The target is the carrier domain-containing protein from Dactylosporangium, of which the sequence shown may be just one domain. The binder is a nanobody of 124 residues.

Target sequence: MSNTSVAATVDERMSRIRQIVVDELELDLAPEELDGQASFVDEYEADSLALIQIVSRMDRELGVKLAPAEIERLVNLEAIRAAVEAQG

Starting nanobody: EVQLVESGGGLVRAGGSLRLSCAASLRDPDISIDTMGWFRQDPGKEREFVAAITWSSSRTSYPDSVKGRFTISKDNARNAVYLQMNNLKPEDTAVYYCAVATYRPGEPRFTWYWGQGTQVTVSS

In silico complex, binder last:
């Protein structure tokens, strides 16, 4: 029987999102080394274009769609987790 | 704090061109522009990223759907961004929203402002 997952668990999505963040911010870190509370802007020197690219990949690769107001709140990885959890 | 004025939308036949303009007015001298760009939205769908350009380094980004057809440019002195849209297709029909991400030095996040939108309609 073919089994196509409609949605991944929050933890599975967050694992993939960690990789997206490492890639788009060009960090020399493993995804698990990201500090979930660290500011993308202060700690990892993100600009807003990199944040747009992260959100775009979350949609394209994971089906996670964020409203414009939610983009503004994506200050760190824990904020992303909260937004993903709110979608269910 | 930030007012965006958009222009340039309209009705055009497939294969045609339009140029969108957006100017930002920053009333607070302590905020700065990080990135300006364009998003678009069909009725009943979420806003889709179209193009963006960083203010200091002029890095640009486009999704594959518009790459090669759309070009973003800026005028830092006027706090303005422009979107040249060539070879327009019916699927480019949408409301186009100008967006600006701003920051204050030392602040750990960006504040986003959005225009009211300008309609682009591409007829076959």
């Amino acid at each position: 029987m073919s089994n196509t997952s409609v949605a991944a668990t929050v933890d599975e999505r967050m694992s993939r999102i960690r990789q997206i963040v490492v890639d788009e911010l060009e960090l020399d870190l493993a995804p698990e080394e990201l500090d979930g509370q660290a500011s993308f802007v202060d700690e990892y020197e993100a600009d807003s274009l990199a944040l747009i690219q992260i959100v775009s990949r979350m949609d394209r690769e994971l089906g996670v769609k964020l409203a414009p107001a939610e983009i503004e709140r994506l200050v760190n990885l824990e904020a992303i987790r909260a937004a993903v959890e709110a979608q269910g | 704090e930030v007012q965006l004025v958009e222009s340039g939308g309209g009705l055009v036949r497939a294969g045609g061109s339009l140029r969108l303009s957006c100017a930002a007015s920053l009333r607070d001298p302590d905020i700065s522009i990080d990135t300006m760009g364009w998003f678009r939205q069909d009725p009943g769908k979420e806003r889709e990223f179209v193009a963006a350009i960083t203010w200091s380094s002029s890095r640009t980004s486009y999704p594959d759907s518009v790459k090669g057809r759309f070009t973003i440019s800026k005028d830092n002195a006027r706090n303005a961004v422009y979107l040249q849209m060539n070879n327009l297709k019916p699927e480019d029909t949408a409301v186009y929203y100008c967006a600006v991400a701003t920051y204050r030095p030392g602040e750990p996040r960006f504040t986003w402002y959005w225009g009211q939108g300008t309609q682009v309609t591409v007829s076959s």

Residues are numbered sequentially along each chain, not by an antibody scheme. The site centers on the target's helical residues S48, L49, L51, I52 and Q53, with D47 in the loop just before them. V41 and a stretch including P68, I71, E72 and V75 complete a surface of hydrophobic patches and polar groups. All structures and binding effects described here are computed predictions rather than measurements.

## Mutant 1: F110Y

By the model's reckoning, the F110Y variant binds about as well as the starting design. The binder's F110, in CDR3, rests against the target's V41, D47, S48 and L51. Tyrosine keeps all four contacts and adds a hydrogen bond to the backbone of target A46. That bond may only repay the cost of taking a hydroxyl out of water. The edit is not kept.

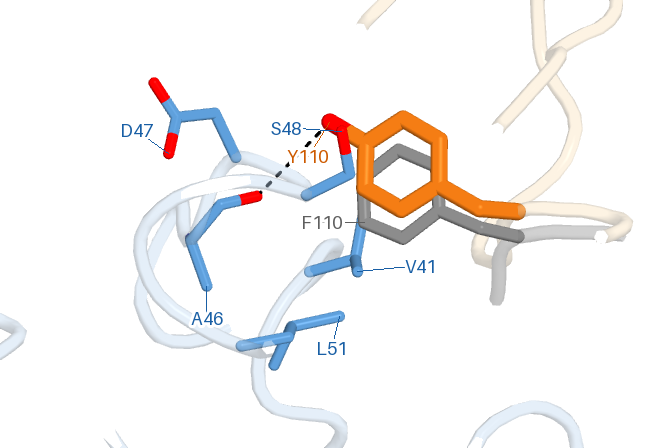
F110Y near target V41, A46, D47, S48 and L51, with the old side chain gray, the new one orange and target residues blue. Throughout, dashed lines are the polar contacts of just the one model drawn; some don't hold up in repeat predictions, and the text doesn't count them.

## Mutant 2: E107D

Our calculations indicate that E107D is roughly neutral toward complex formation. The binder's E107, in CDR3, only grazes target V41 and D42, and the shorter aspartate makes no lasting contact. There seems to be little to lose here, and the starting design stays.

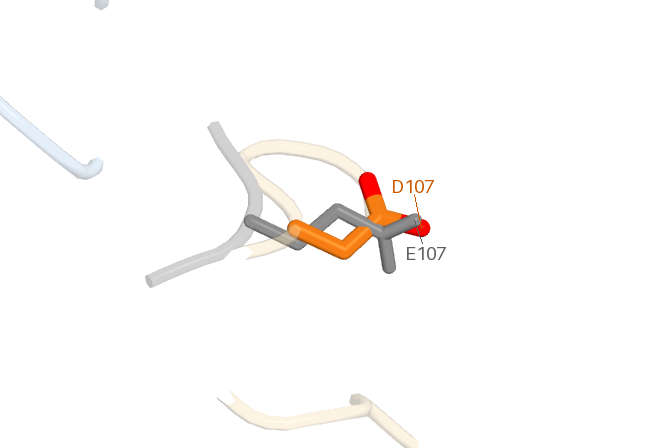
E107D, with no target residue close enough to be drawn.

## Mutant 3: D34L

Consider D34L, which is predicted to worsen binding greatly. The binder's D34, in CDR1, hydrogen-bonds to both the backbone and the side chain of target S48. With leucine, the model cannot place the nanobody reliably. A hydrocarbon side chain accepts no hydrogen bonds, so the edit probably removes an anchor. It is dropped.

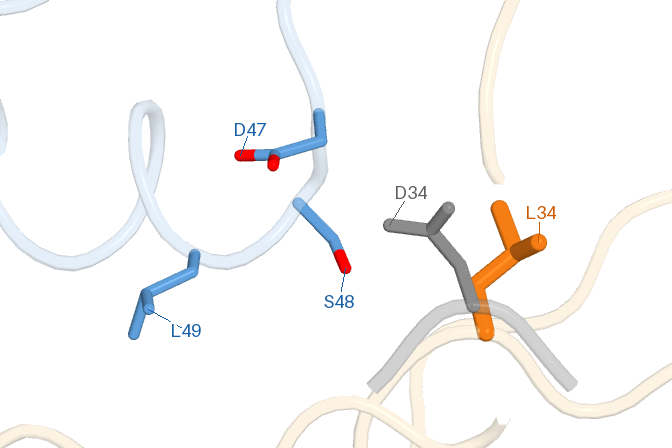
D34L beside target D47, S48 and L49.

## Mutant 4: W112F

The model rates the W112F variant a stronger binder than the starting design. The binder's W112, in CDR3, lies against target S48, I52, I71 and E72. Phenylalanine gives up S48, keeps the other three and gains a hydrogen bond to E72 through its own backbone. The smaller ring plausibly still covers the two isoleucines while letting the loop settle closer. This becomes the best design so far, and F112 is carried forward.

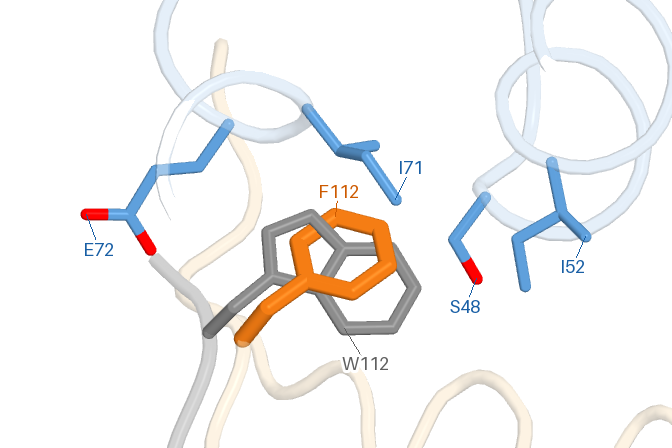
W112F among target S48, I52, I71 and E72.

## Mutant 5: R59K, F110L, F112W

Calculations indicate that R59K, F110L and F112W together strongly disfavor complex formation. In the best design so far, R59 in CDR2 forms a salt bridge with target D47 and leans on L49, while F110 and F112 cover hydrophobic patches. The mutant has no dependable bound arrangement. Lysine keeps the charge but loses arginine's flat, branched tip, leucine offers less surface than phenylalanine, and tryptophan undoes the previous edit. Their shares cannot be separated, and none is kept.

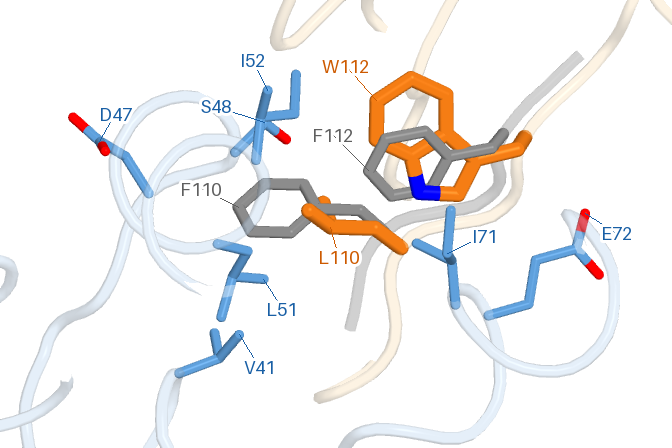
F112W and F110L with target V41, D47, S48, L51, I52, I71 and E72.

## Mutant 6: T111S

Next comes T111S, which is expected to worsen binding. Threonine and serine at this CDR3 position both just brush target E72, so the contacts do not explain the loss. Threonine's branched side chain might help hold the loop between the binder's F110 and F112. T111 stays.

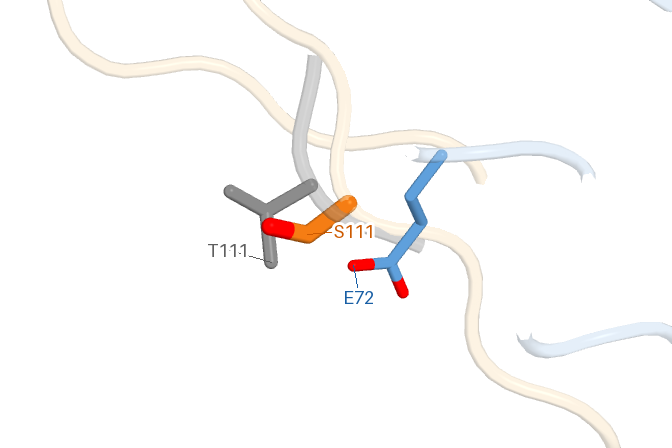
T111S near target E72.

## Mutant 7: F112K

By the model's estimate, the F112K variant is a far weaker binder than the best design so far. Lysine only skims target I52, losing the ring's contacts with I71 and E72 and the backbone hydrogen bond. The binder's framework also lets go: F39 leaves I52, and R47 and W114 leave P68. New contacts from binder D34 to target D47 and from binder R109 to target V75 do not compensate. A flexible, charged chain appears to be a poor cover for isoleucines, even with an acidic residue nearby. F112 stays.

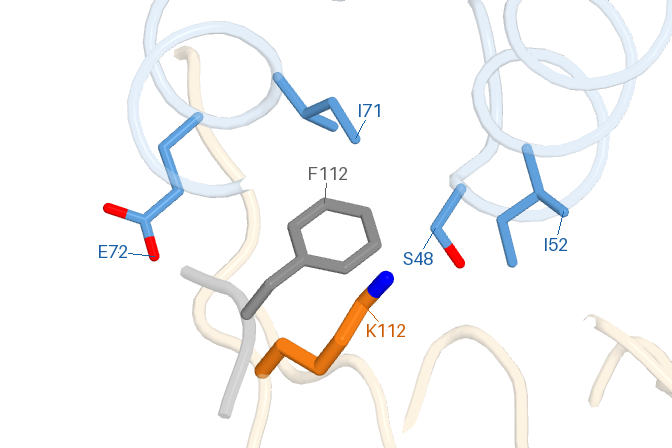
F112K with target S48, I52, I71 and E72.

## Mutant 8: D34N

Our calculations indicate that D34N strongly disfavors complex formation. Asparagine is almost the same shape as aspartate, yet the model finds no convincing way to dock this mutant. The binder's two hydrogen bonds to target S48 may depend on a charged carboxylate, which a neutral amide imitates poorly. The edit is discarded.

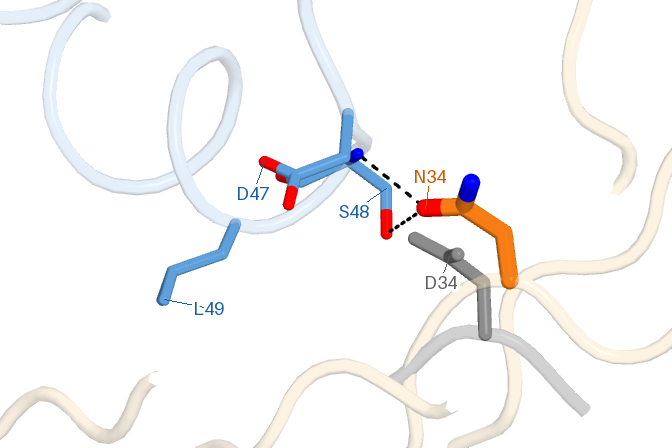
D34N next to target D47, S48 and L49.

## Mutant 9: D34S, A101T, R109G

Consider D34S, A101T and R109G, which together are predicted to worsen binding sharply. The binder's S34 keeps a hydrogen bond to target S48 but loses the one to its backbone. In CDR3, A101 hardly reaches S48, whereas threonine presses against it and hydrogen-bonds to it. Position 109 stays in faint contact with target V41 and V75, and binder R47 leaves target P68. Losing the aspartate is a likely contributor, given the other edits there, but it is not isolated. None of the three is kept.

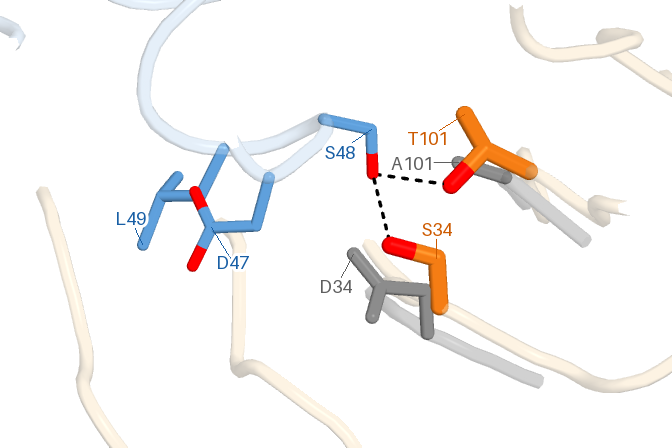
D34S and A101T around target D47, S48 and L49.

## Mutant 10: T35A, A52T, F112W

By the model's reckoning, the variant with T35A, A52T and F112W binds far more weakly than the best design so far. In CDR1, alanine removes the hydrogen bond from binder T35 to target S48. In CDR2, T52 makes firmer contact with target L49 than alanine does, but binder R59 loses its own contact with that leucine. W112 touches target S48 and I52 and no longer holds I71 or E72. Tryptophan reaches both in the starting design, so the combination may shift the fit. All three edits are dropped.

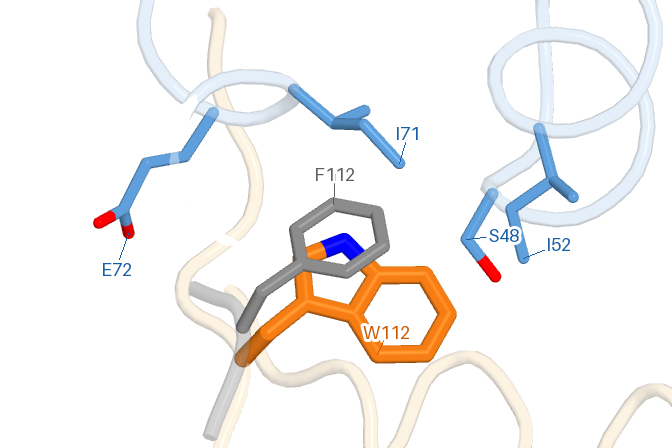
F112W against target S48, I52, I71 and E72.

## Mutant 11: S56R, S58G, Y103H

Calculations indicate that S56R, S58G and Y103H together favor complex formation. Binder positions 56 and 58, in CDR2, have no persistent target contact before or after. In CDR3, H103 lightly touches target V41, which tyrosine does not. These contacts hardly explain the gain. Altered loop shape or added positive charge facing an acidic target could contribute, but no single edit can be credited. All three join F112 in the new best design so far.

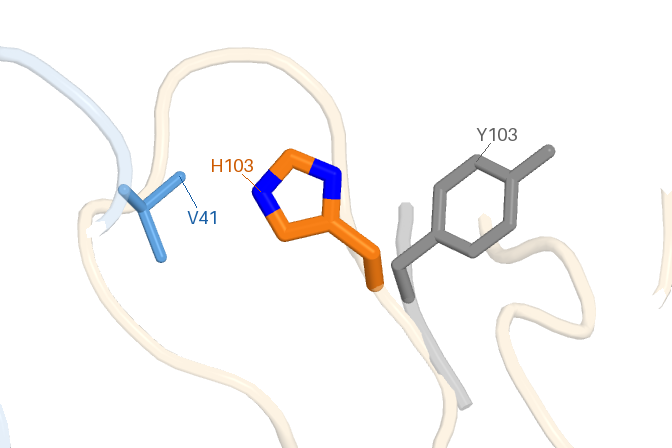
Y103H near target V41.

## Mutant 12: D34N

Take D34N again, now on the updated design, where it is expected to worsen binding greatly. This time the complex is modelled with both hydrogen bonds from binder position 34 to target S48 intact, so a bond count misses the difference. Charge is a reasonable explanation. S48 begins a helix, where exposed backbone NH groups favor a negative partner, and leucine, serine and asparagine all lack that charge. D34 stays.

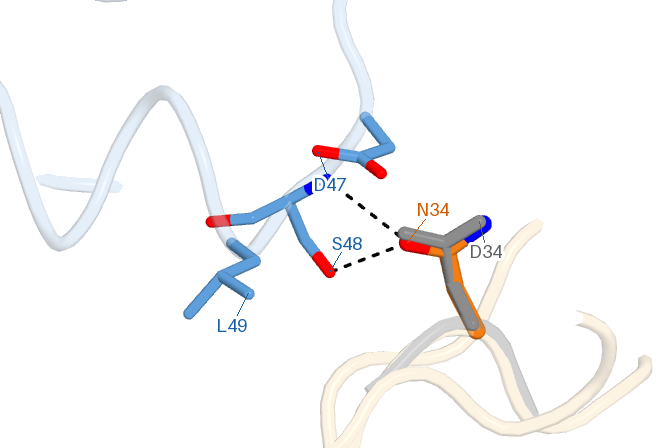
D34N facing target D47, S48 and L49.

## Mutant 13: S61A, P108A, T111I

The model rates the variant with S61A, P108A and T111I about as good a binder as the best design so far. In CDR2, A61 still lies against target L49 and Q53 but loses serine's hydrogen bond to Q53. In CDR3, position 108 keeps its glancing contacts with target S39, V41, D42 and V75, as does position 111 with E72. Binder F39 loses target I71. The Q53 bond looks dispensable, though opposing effects could cancel. Isoleucine is branched like threonine, consistent with a role for shape at 111. The edits are not kept.

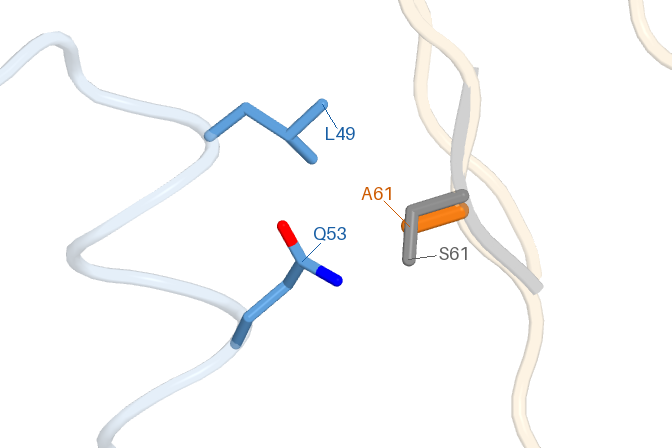
S61A beside target L49 and Q53.

## Mutant 14: T35N, R109F, F112Y

Our calculations indicate that T35N, R109F and F112Y together strongly disfavor complex formation. In the best design so far, binder R109 forms a salt bridge with target E72 and hydrogen-bonds to its backbone. Phenylalanine trades both for contact with target V75. N35 keeps the hydrogen bond to target S48, and Y112 keeps the contacts of F112. Elsewhere, binder D34 sits closer against S48, and binder S61 loses its packing against target Q53. The lost E72 pairing is the most visible cost, but it is not tested alone. None of the edits is retained.

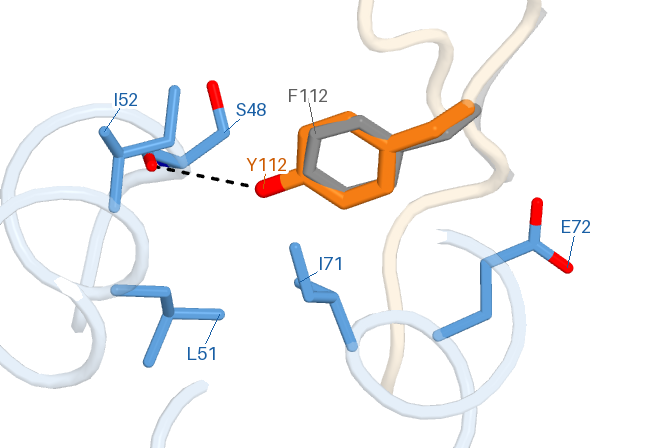
F112Y with target S48, L51, I52, I71 and E72.

## Mutant 15: A52N, A101E, F110Y

Consider A52N, A101E and F110Y, which together are predicted to worsen binding severely. The binder's two alanines sit just within reach of target L49 and S48, respectively, and F110 covers the patch around V41 and L51. The mutant cannot be docked with confidence. F110Y alone is about neutral in the starting design, so suspicion falls on the larger polar replacements for alanine. They may crowd the interface, and glutamate could be repelled by binder D34 or target D47. These edits are dropped.

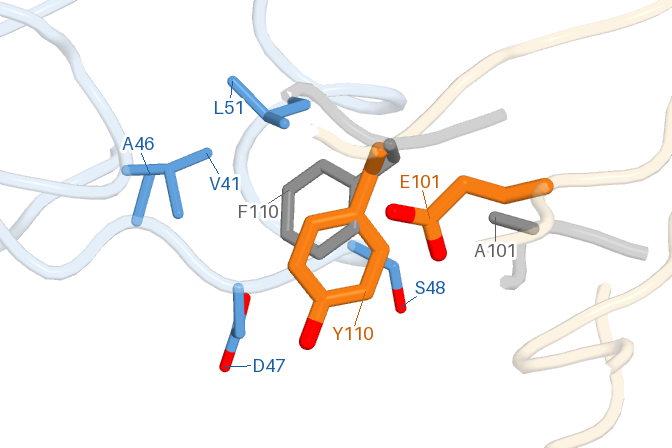
F110Y and A101E near target V41, A46, D47, S48 and L51.

## Mutant 16: T35N

By the model's reckoning, the T35N variant is a weaker binder than the best design so far. Asparagine preserves threonine's hydrogen bond to target S48, but binder F39 loses contact with target I71. The longer side chain may make that bond at the price of a poorer fit. The loss is smaller than in mutant 14, suggesting that the other edits there add to the cost. T35 stays.

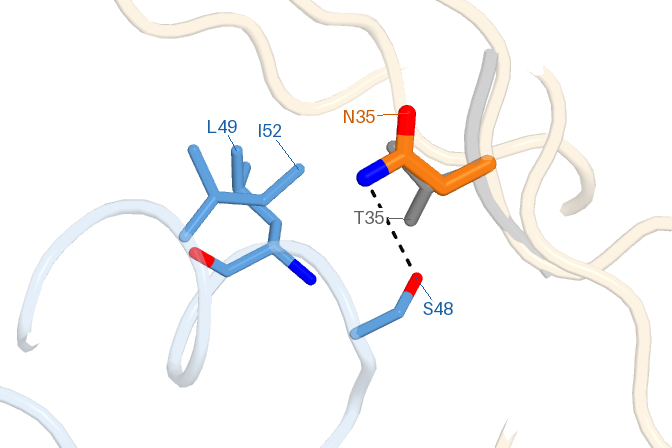
T35N beside target S48, L49 and I52.

## What this target wants

The best design overall is mutant 11, carrying S56R, S58G, Y103H and W112F. It is predicted to bind far better than the starting nanobody, with moderate confidence in the modelled interface.

Final nanobody: EVQLVESGGGLVRAGGSLRLSCAASLRDPDISIDTMGWFRQDPGKEREFVAAITWRSGRTSYPDSVKGRFTISKDNARNAVYLQMNNLKPEDTAVYYCAVATHRPGEPRFTFYWGQGTQVTVSS

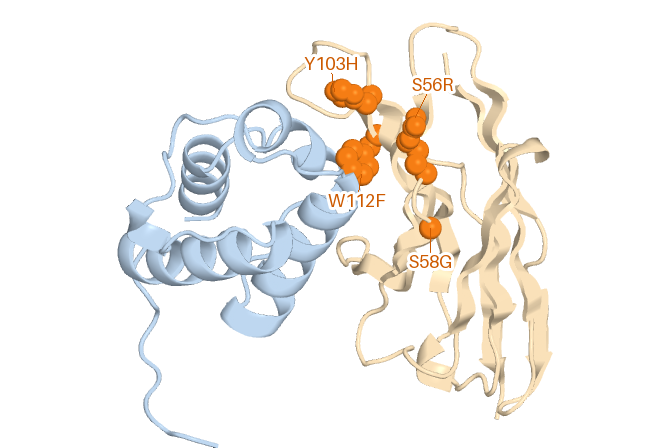
The whole final complex, with the target pale blue, the binder pale orange and side chains that differ from the start as orange spheres.

The predictions favor a polar grip on target S48, made by a negatively charged aspartate at binder position 34 and a compact threonine at 35. Beside it, they favor aromatic cover for the hydrophobic patches. Phenylalanine is the preferred residue tested at 112, over target I52 and I71, while phenylalanine or tyrosine suits 110, over V41 and L51. The binder's framework extends this surface, with F39 and F49 on I52, and R47 and W114 on P68.

The favored design also pairs binder R59 with target D47 and binder R109 with target E72, although neither arginine is tested alone. R56, G58 and H103 are supported only as a set.

The predictions argue against neutral replacements for D34, asparagine at 35, serine at 111 and lysine at 112. Less directly, they discourage larger polar side chains at 52 and 101. At this site, charge and fit appear to matter more than the number of hydrogen bonds.